The target is an AraC family transcriptional regulator from Klebsiella variicola: MQHHVPLSDSIISNSQTLVNSAIQYIYQNIKNNISVYDISEYLQVSRQYVHRIFKKQTGMTVNTFISHKKNRICDDGYHPRY

The starting binder is an antibody Fv: VH: EVQLVESGGGLVQPGGSLRLSCAASEFTFSSYGMSWVRQAPGKGLEWVSVIRIRGNTYYADSVKGRFTISRDNSKNTLYLQMNSLRAEDTGVYYCARDDDNILDYWGQGTLVTVSS VL: DIQMTQSPSSLSASVGDRVTITCQASQDVDLGLNWYQQKPGKAPKLLIFDATKLQTGVPSRFSASGSGTDFTFTISSLQPEDIATYYCHQGLKFPTTFGQGTRLEIK

Computed backbone of the complex, before any changes:
């Protein structure tokens, strides 16, 4: 099986992969009481690193992101695709 | 000032066991993670294990399955149960206060010697 | 695992000299890099955390810089009490790892 993926076109950075995983974890656990600690345990990295990369990629803190998604799910029957 | 005092080191034969203790004082013990770091004679520092504030534990590969870190918050004490000891486990074992993998205060260490 | 490589392994310098030690990570550790001092016969002591931040009580002659994979630790004017081995440490990912150490002597 042969394929070629140019480095510049399709490689997601390590930090982007971690934040994407954190977002999936949040959606899967949104009805639980989750925190940066739980995400750092899931990703096996320091809490400070989670905070920094999450804010860099999403523009908001982990706590703000979680609150925003809980409100959307609870308020109007929104059915998130991601 | 934060105080950490290790005890329980000694001479043990290969395959033996030891239990190290670290008595903590002058800070809220339950609010911090705690780590073990070891140093073989004349060598550098090697991280061994951490127990975080909610009880999650992590280990260096060299000790996984043989060492168990634990804590008793009611006694302000950290423990390291070391089983199936090998000569390469010889060294000074330090306990350290762990704030998100920053080791900001250290005990003076306890010597473990594994020798036949 | 992330390997941390310090350079040099040892050095001698005179009182008043500027001393520089480098640390290279095998993977990006962002700002999760700490520096420890261990004087002969003593436990390690935290000097610098989060790559650049001085721990409380550490003299201002100590400083550090860097991010990602390349880090530098500097003593601006070496003092006799700075005889020690210096270690870098990445605390970003488990297992956390130390450099091999740099032994500093005074001429």
């Amino acid at each position: 099986m042969q394929h070629h993926v140019p480095l510049s076109d399709s490689i997601i950075s390590n930090s982007q992969t971690l934040v994407n995983s954190a977002i999936q974890y949040i959606y899967q656990n949104i009805k639980n009481n989750i925190s940066v600690y739980d995400i750092s345990e899931y990703l096996q990295v320091s809490r400070q690193y989670v905070h920094r990369i999450f804010k860099k990629q999403t523009g908001m803190t982990v706590n703000t992101f979680i609150s925003h998604k809980k409100n959307r799910i609870c308020d109007d029957g929104y059915h998130p695709r991601y | 000032e934060v105080q950490l005092v290790e005890s329980g080191g000694g001479l043990v034969q290969p395959g033996g066991s030891l239990r190290l203790s670290c008595a903590a004082s002058e800070f809220t013990f339950s609010s911090y993670g705690m780590s073990w770091v070891r140093q073989a004679p004349g060598k550098g520092l090697e991280w061994v294990s951490v127990i975080r504030i909610r009880g999650n534990t992590y280990y260096a590969d060299s000790v996984k399955g043989r060492f168990t870190i634990s804590r008793d918050n009611s006694k302000n004490t950290l423990y390291l149960q070391m089983n199936s000891l090998r000569a390469e486990d010889t060294g000074v074992y330090y306990c350290a206060r762990d704030d998100d993998n920053i080791l900001d205060y250290w005990g003076q260490g306890t010597l473990v010697t594994v020798s036949s | 695992d992330i390997q941390m490589t310090q350079s040099p392994s040892s050095l001698s310098a005179s009182v008043g000299d500027r001393v520089t030690i480098t640390c290279q990570a095998s993977q990006d550790v962002d700002l999760g890099l700490n520096w420890y001092q261990q004087k002969p016969g003593k436990a390690p002591k935290l000097l610098i955390f989060d790559a650049t931040k001085l721990q409380t009580g550490v003299p201002s002659r100590f400083s550090a810089s860097g991010s990602g994979t390349d880090f530098t630790f500097t003593i601006s004017s070496l003092q006799p009490e700075d005889i020690a081995t210096y270690y870098c440490h990445q605390g970003l990912k488990f297992p956390t790892t130390f450099g091999q150490g740099t032994r500093l002597e005074i001429k």

The site spans the target's helical residues Y37, D38, S40, E41, R47, Q48, Y49 and R52, and its loop residues Q44, V45 and S46. Heavy-chain CDR-H2 faces the stretch from Y37 to Q44, CDR-H3 meets S46 to Q48, and the light chain lies against V45, S46, Y49 and R52. Numbering is sequential along each chain. All structures and binding effects are model predictions, so experiments could show something different.

## Candidate 1

Heavy-chain R to H at position 52 and N to W at position 56 make the modelled interaction much weaker, with no reliable pose. In the parent sequence, heavy-chain R52 forms a salt bridge with target E41, and N56 hydrogen-bonds to target Y37. Histidine is shorter and mostly neutral, and tryptophan is far bulkier than asparagine, so either could be responsible.

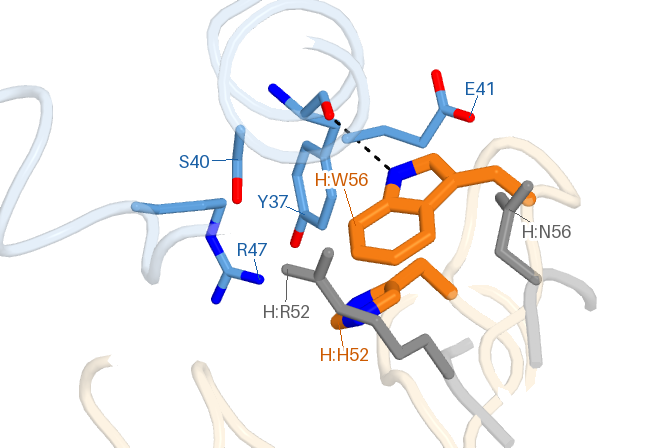
Heavy-chain R to H at 52 and N to W at 56 near target Y37, S40, E41 and R47, with old side chains gray, new ones orange and target residues blue. Each close-up shows one of several predicted models, with close polar atoms joined by dashes; the text counts only contacts that most of the models share.

## Candidate 2

With heavy-chain R to Y at position 54 and Y to L at position 58, the modelled interaction weakens sharply and the placement becomes uncertain. Tyrosine cannot reproduce the salt bridge from R54 to target D38, nor leucine the hydrogen bond from Y58 to target E41. This acidic patch probably needs polar partners.

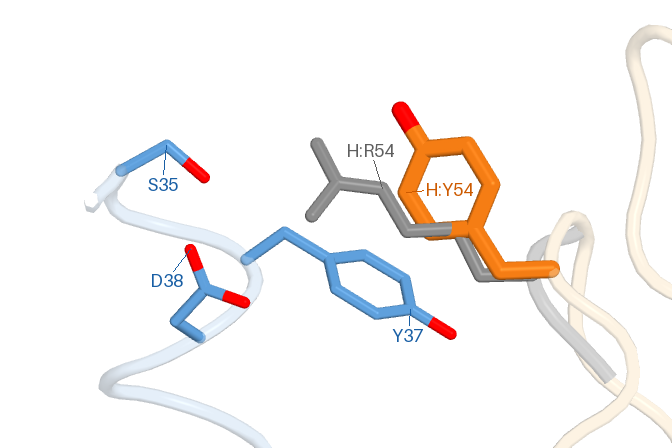
Heavy-chain R to Y at 54, laid onto the parent's pose, with target S35, Y37 and D38.

## Candidate 3

Light-chain G to N at position 91 and P to K at position 95 make the modelled interaction much stronger. Position 91 only grazes target S46 before and after, and position 95 has no lasting target contact. Neighbouring F94, however, now packs against target E41 and V45 and forms a backbone hydrogen bond with Q44, while heavy-chain R52 and N56 lose contact with target Y37.

Glycine and proline strongly influence backbone shape, so replacing them may let CDR-L3 settle differently. Both substitutions enter the parent sequence.

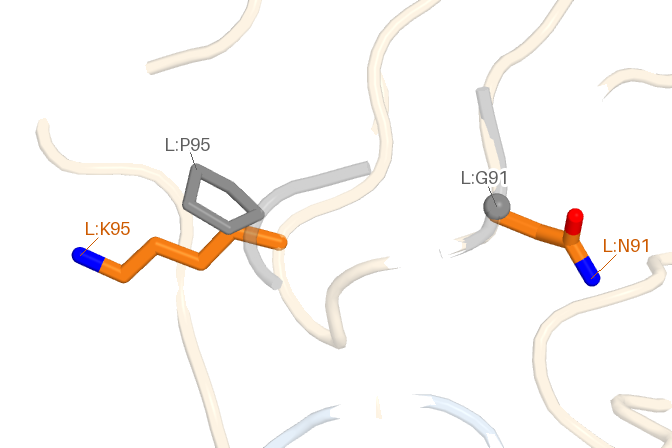
Light-chain G to N at 91 and P to K at 95, with no target residue close enough to be drawn.

## Candidate 4

Heavy-chain R to W at position 52 comes with light-chain F to Y at position 94, and the modelled interaction is far weaker. No dependable pose emerges. Tryptophan removes the charge that pairs with target E41, and the added hydroxyl may fit poorly where F94 rests against target E41, Q44 and V45.

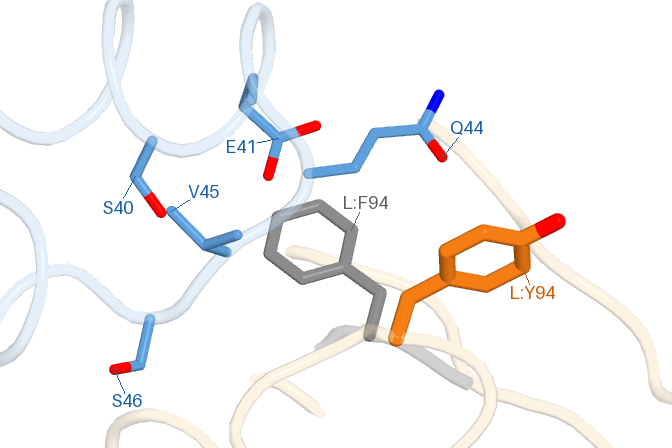
Light-chain F to Y at 94, laid onto the parent's pose, with target S40, E41 and Q44 to S46.

## Candidate 5

The modelled interaction gets weaker with heavy-chain I to Y at position 53 and Y to K at position 58. The new contacts look reasonable: Y53 packs against target Y37, which isoleucine only brushed, and K58 replaces a hydrogen bond to target E41 with a salt bridge while hydrogen-bonding to Q44. But heavy-chain R54 loses its backbone hydrogen bond to Y37, and light-chain F94 leaves E41 and V45. These losses may outweigh the gains.

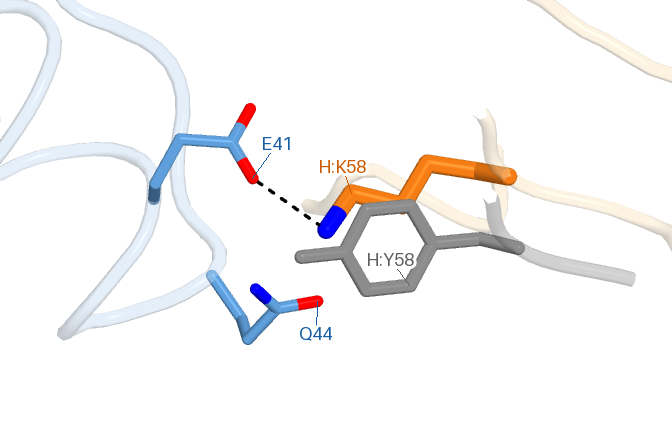
Heavy-chain Y to K at 58, with target E41 and Q44.

## Candidate 6

Light-chain D to K at position 50 and F to G at position 94 weaken the modelled interaction greatly. K50 merely rests against target Q48, where aspartate made a hydrogen bond. G94 gives up the ring's packing and the backbone hydrogen bond to target Q44. The pose shifts, which suggests that these contacts help to seat the antibody.

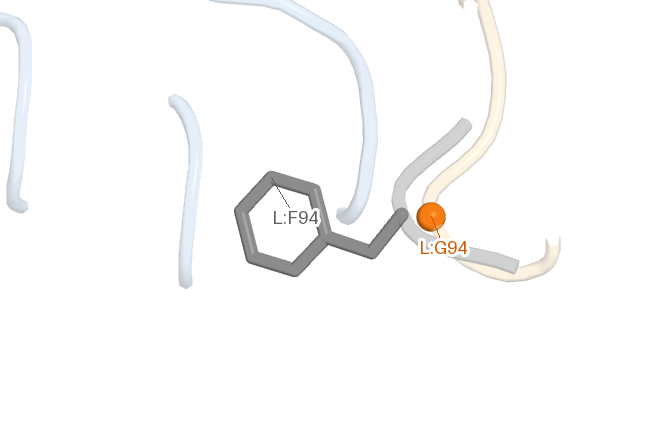
Light-chain F to G at 94, with the old binder laid onto the new pose and no target residue close enough to be drawn.

## Candidate 7

After heavy-chain R to L at position 52 and D to Y at position 99, the modelled interaction is weaker. L52 still touches target E41 but cannot pair with its charge, and Y99 hardly reaches target R47, the salt-bridge partner of D99. Small contacts gained elsewhere apparently do not make up for the lost charge pairing.

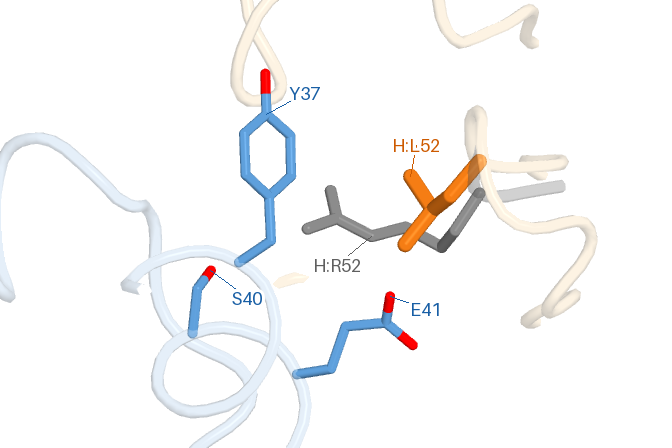
Heavy-chain R to L at 52, with target Y37, S40 and E41.

## Candidate 8

Heavy-chain D to N at position 100 and light-chain L to R at position 92 leave a much weaker modelled interaction and no trustworthy pose. D100 hydrogen-bonds to the backbone of target R47 and Q48, where a helix begins. Exposed backbone NH groups at such a spot suit a carboxylate, and neutral asparagine is probably a poorer partner. Arginine also puts a charge where L92 packs against target Y49.

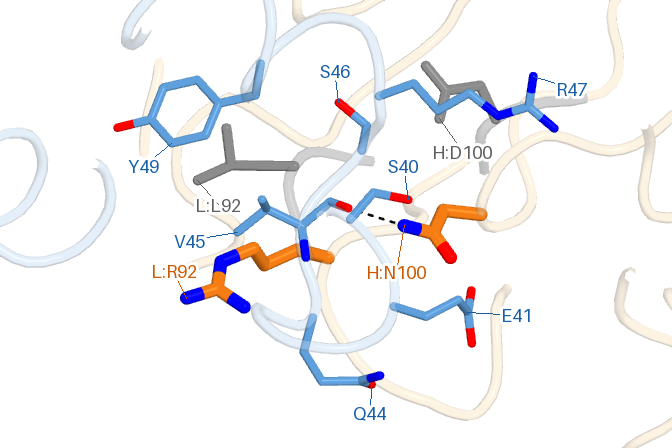
Heavy-chain D to N at 100 and light-chain L to R at 92, with target S40, E41, Q44 to R47 and Y49.

## Candidate 9

Here the substitutions are heavy-chain R to Y at position 52 and light-chain D to G at position 30. The modelled interaction weakens substantially, and the binder cannot be placed with confidence. Both remove salt-bridge partners: heavy-chain R52 pairs with target E41, and light-chain D30 with the target's own R52. Lost charge complementarity is a likely cause.

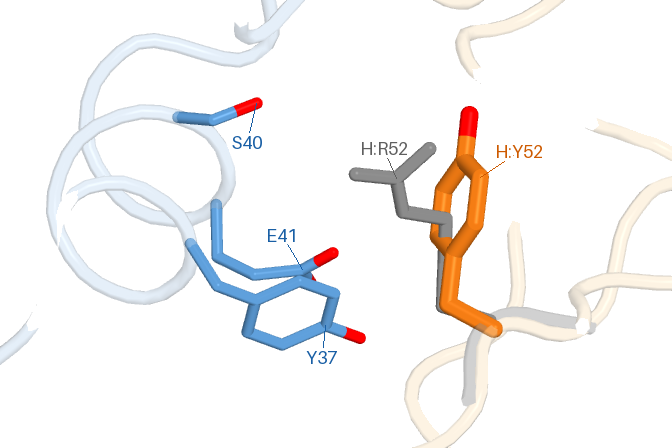
Heavy-chain R to Y at 52, laid onto the parent's pose, with target Y37, S40 and E41.

## Candidate 10

Combining heavy-chain D to T at position 100 with light-chain L to Y at position 92 gives a far weaker modelled interaction, without a reliable pose. Threonine lacks the carboxylate that meets the backbone of target R47 and Q48. Tyrosine may also crowd the spot where L92 touches target Y49 and makes a backbone hydrogen bond with S46.

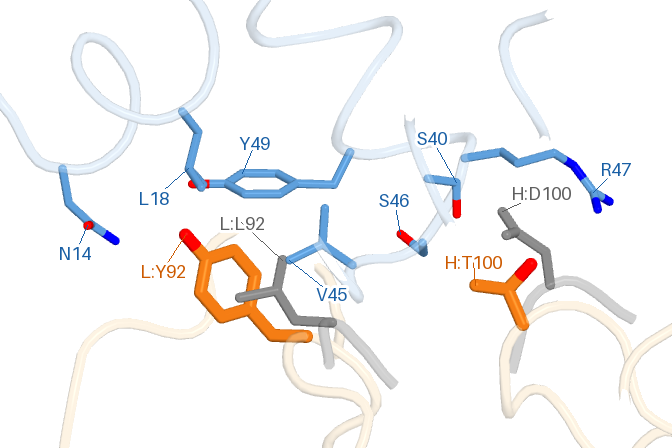
Heavy-chain D to T at 100 and light-chain L to Y at 92, laid onto the parent's pose, with target residues including S46, R47 and Y49.

## Candidate 11

Heavy-chain R to W at position 52 and light-chain L to I at position 31 weaken the modelled interaction. I31 keeps leucine's contact with target R52 and adds Q48. W52, though, loses the salt bridge and scarcely meets target E41, and heavy-chain R54 comes away from target Y37. Candidate 4 shares this tryptophan and fares worse, hinting that its light-chain Y94 carries a separate cost.

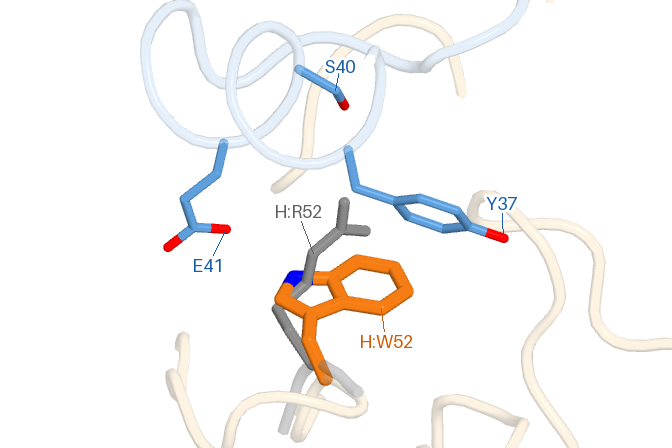
Heavy-chain R to W at 52, with target Y37, S40 and E41.

## Candidate 12

The modelled interaction becomes much weaker with heavy-chain Y to S at position 58 and D to T at position 100. Serine loses tyrosine's hydrogen bond to target E41 and only skims Q44, presumably for lack of reach. N56 loses its bond to E41 too. T100 hydrogen-bonds to target Q48, but aspartate's backbone bonds and its packing against S46 and R47 are gone.

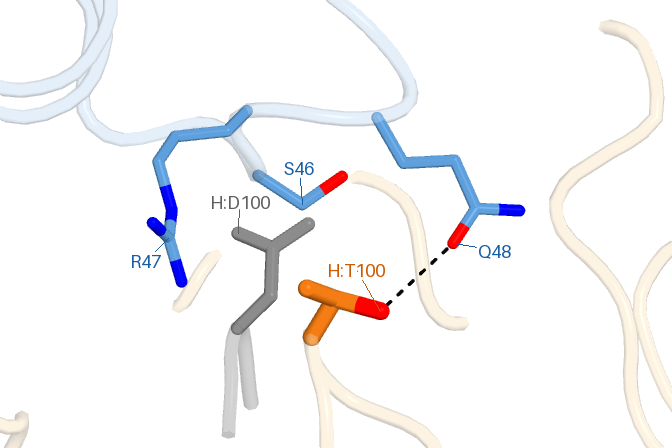
Heavy-chain D to T at 100, with target S46, R47 and Q48.

## Candidate 13

Light-chain D to S at position 30 and F to P at position 94 produce a markedly weaker modelled interaction. S30 still touches target Y49, but offers target R52 a hydrogen bond in place of a salt bridge. P94 retains only packing against target Q44. Proline has no backbone NH, which may explain why the backbone hydrogen bond to Q44 disappears.

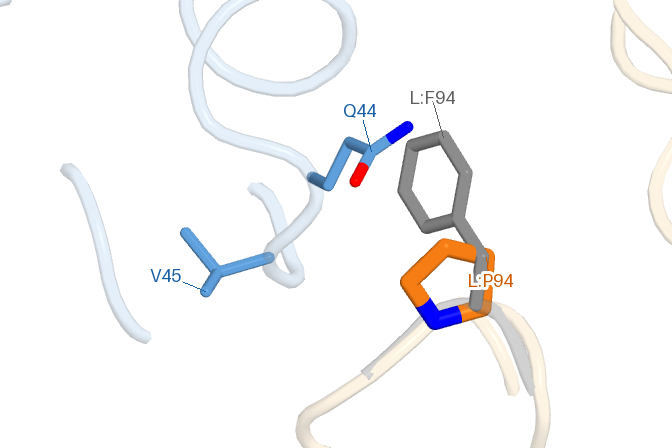
Light-chain F to P at 94, with the old binder laid onto the new pose, beside target Q44 and V45.

## Candidate 14

With heavy-chain R to V at position 54 and N to Y at position 101, the modelled interaction gets far weaker. Valine stays against target Y37 but loses the backbone hydrogen bond there and the salt bridge to D38. Y101 packs against target S46 more than asparagine did, while light-chain F94 leaves target E41 and V45. The extra packing seems a poor exchange.

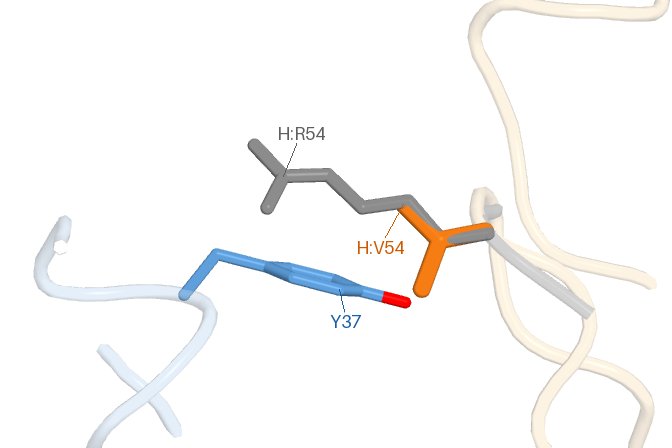
Heavy-chain R to V at 54, with the old binder laid onto the new pose, beside target Y37.

## Candidate 15

Heavy-chain N to R at position 56 and D to V at position 100 greatly weaken the modelled interaction, leaving the pose unresolved. N56 hydrogen-bonds to target E41, and arginine might suit that charge yet be too long for the space. Valine's side chain cannot hydrogen-bond to the backbone of target R47 and Q48, which may be the larger problem.

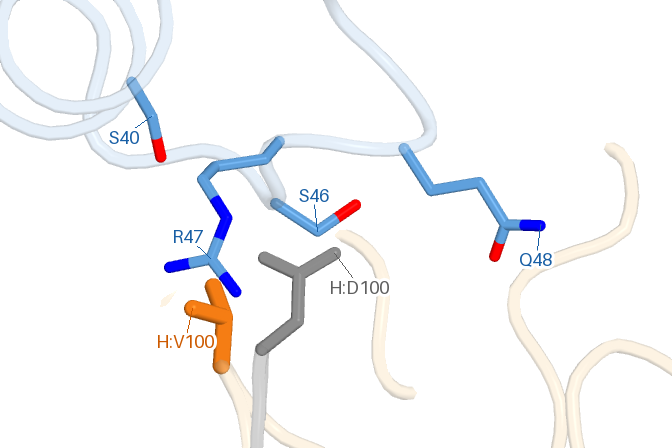
Heavy-chain D to V at 100, laid onto the parent's pose, with target S40 and S46 to Q48.

## Candidate 16

For heavy-chain I to L at position 53 and D to S at position 100, the modelled interaction is much weaker. L53 gains packing against target Y37 and Y78 and a backbone hydrogen bond to Y37. S100 still bonds to the target R47 backbone and to Q48, but loses the Q48 backbone bond, the packing and the charge. Every replacement of D100 so far accompanies a large predicted loss, suggesting that a hydroxyl or amide cannot stand in for its carboxylate.

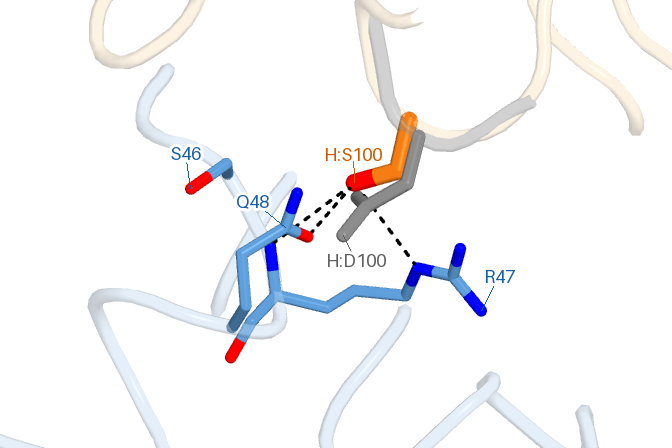
Heavy-chain D to S at 100, with the old binder laid onto the new pose, beside target S46, R47 and Q48.

## Candidate 17

Heavy-chain I to K at position 53 and light-chain G to L at position 32 strengthen the modelled interaction. K53 packs against target Y37, and L32 reaches target Q48 and Y49, where glycine had no stable contact. Heavy-chain D100 also gains a hydrogen bond to target S46, while light-chain D30 and L92 add packing against target R52 and V45, respectively.

Leucine plausibly fills empty space without displacing existing contacts, though the effects of the two substitutions cannot be separated. Both join the parent sequence.

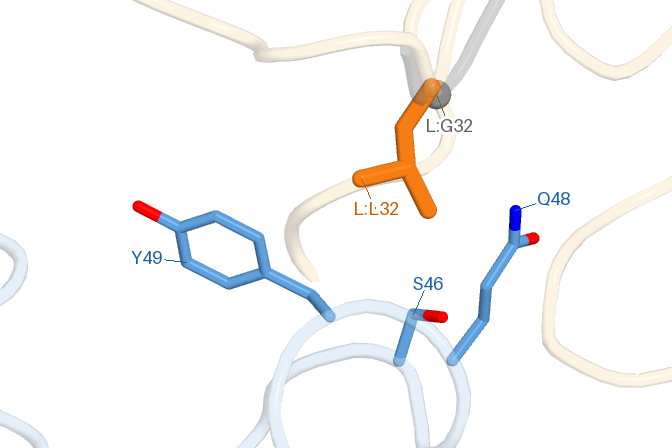
Light-chain G to L at 32, with target S46, Q48 and Y49.

## Candidate 18

Heavy-chain Y to K at position 58 and light-chain F to S at position 94 make the modelled interaction weaker. K58 touches target Q44 but loses the hydrogen bond to E41, as does heavy-chain N56. S94 keeps the backbone bond to Q44 and adds another hydrogen bond there, yet gives up packing against target S40, E41 and V45. The ring's broad coverage appears more valuable.

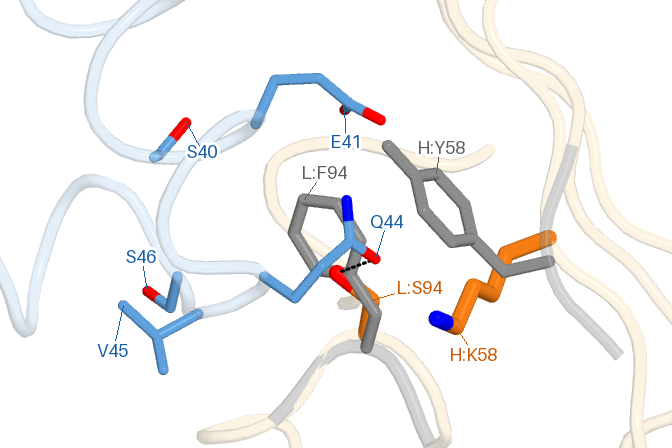
Light-chain F to S at 94 and heavy-chain Y to K at 58, with target S40, E41 and Q44 to S46.

## Final design

Candidate 17 is the best overall, carrying heavy-chain K53 and light-chain L32, N91 and K95. Its modelled interaction is much stronger than that of the starting binder, and its interface is predicted with confidence.

The final sequence is: VH: EVQLVESGGGLVQPGGSLRLSCAASEFTFSSYGMSWVRQAPGKGLEWVSVIRKRGNTYYADSVKGRFTISRDNSKNTLYLQMNSLRAEDTGVYYCARDDDNILDYWGQGTLVTVSS VL: DIQMTQSPSSLSASVGDRVTITCQASQDVDLLLNWYQQKPGKAPKLLIFDATKLQTGVPSRFSASGSGTDFTFTISSLQPEDIATYYCHQNLKFKTTFGQGTRLEIK

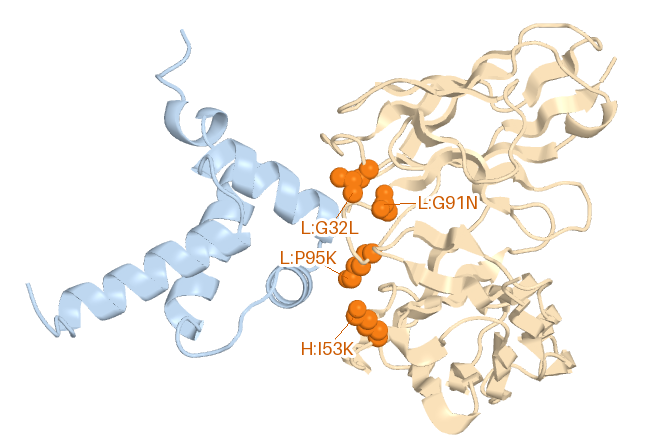
The final complex, with the target pale blue, the binder pale orange and side chains that differ from the start as orange spheres.

## What the target wants

Because substitutions come in pairs, preferences at single positions are inferences. The predictions favor matched charges: arginines at heavy-chain 52 and 54 for target E41 and D38, and aspartates at heavy-chain 99 and light-chain 30 for target R47 and R52. They consistently favor aspartate at heavy-chain 100, against the backbone of target R47 and Q48. Heavy-chain N56 and Y58 supply hydrogen bonds to target E41, as light-chain D50 does to Q48.

For packing, the predictions favor phenylalanine at light-chain 94 across target S40, E41, Q44 and V45, and leucines at light-chain 32 and 92 around target Y49. Heavy-chain K53 beside target Y37 is also part of the favored set, as are light-chain N91 and K95, which may help through loop shape.

The predictions argue against neutralizing the charged anchors, shrinking the aromatic residues at heavy-chain 58 and light-chain 94, or adding a contact at the expense of established ones.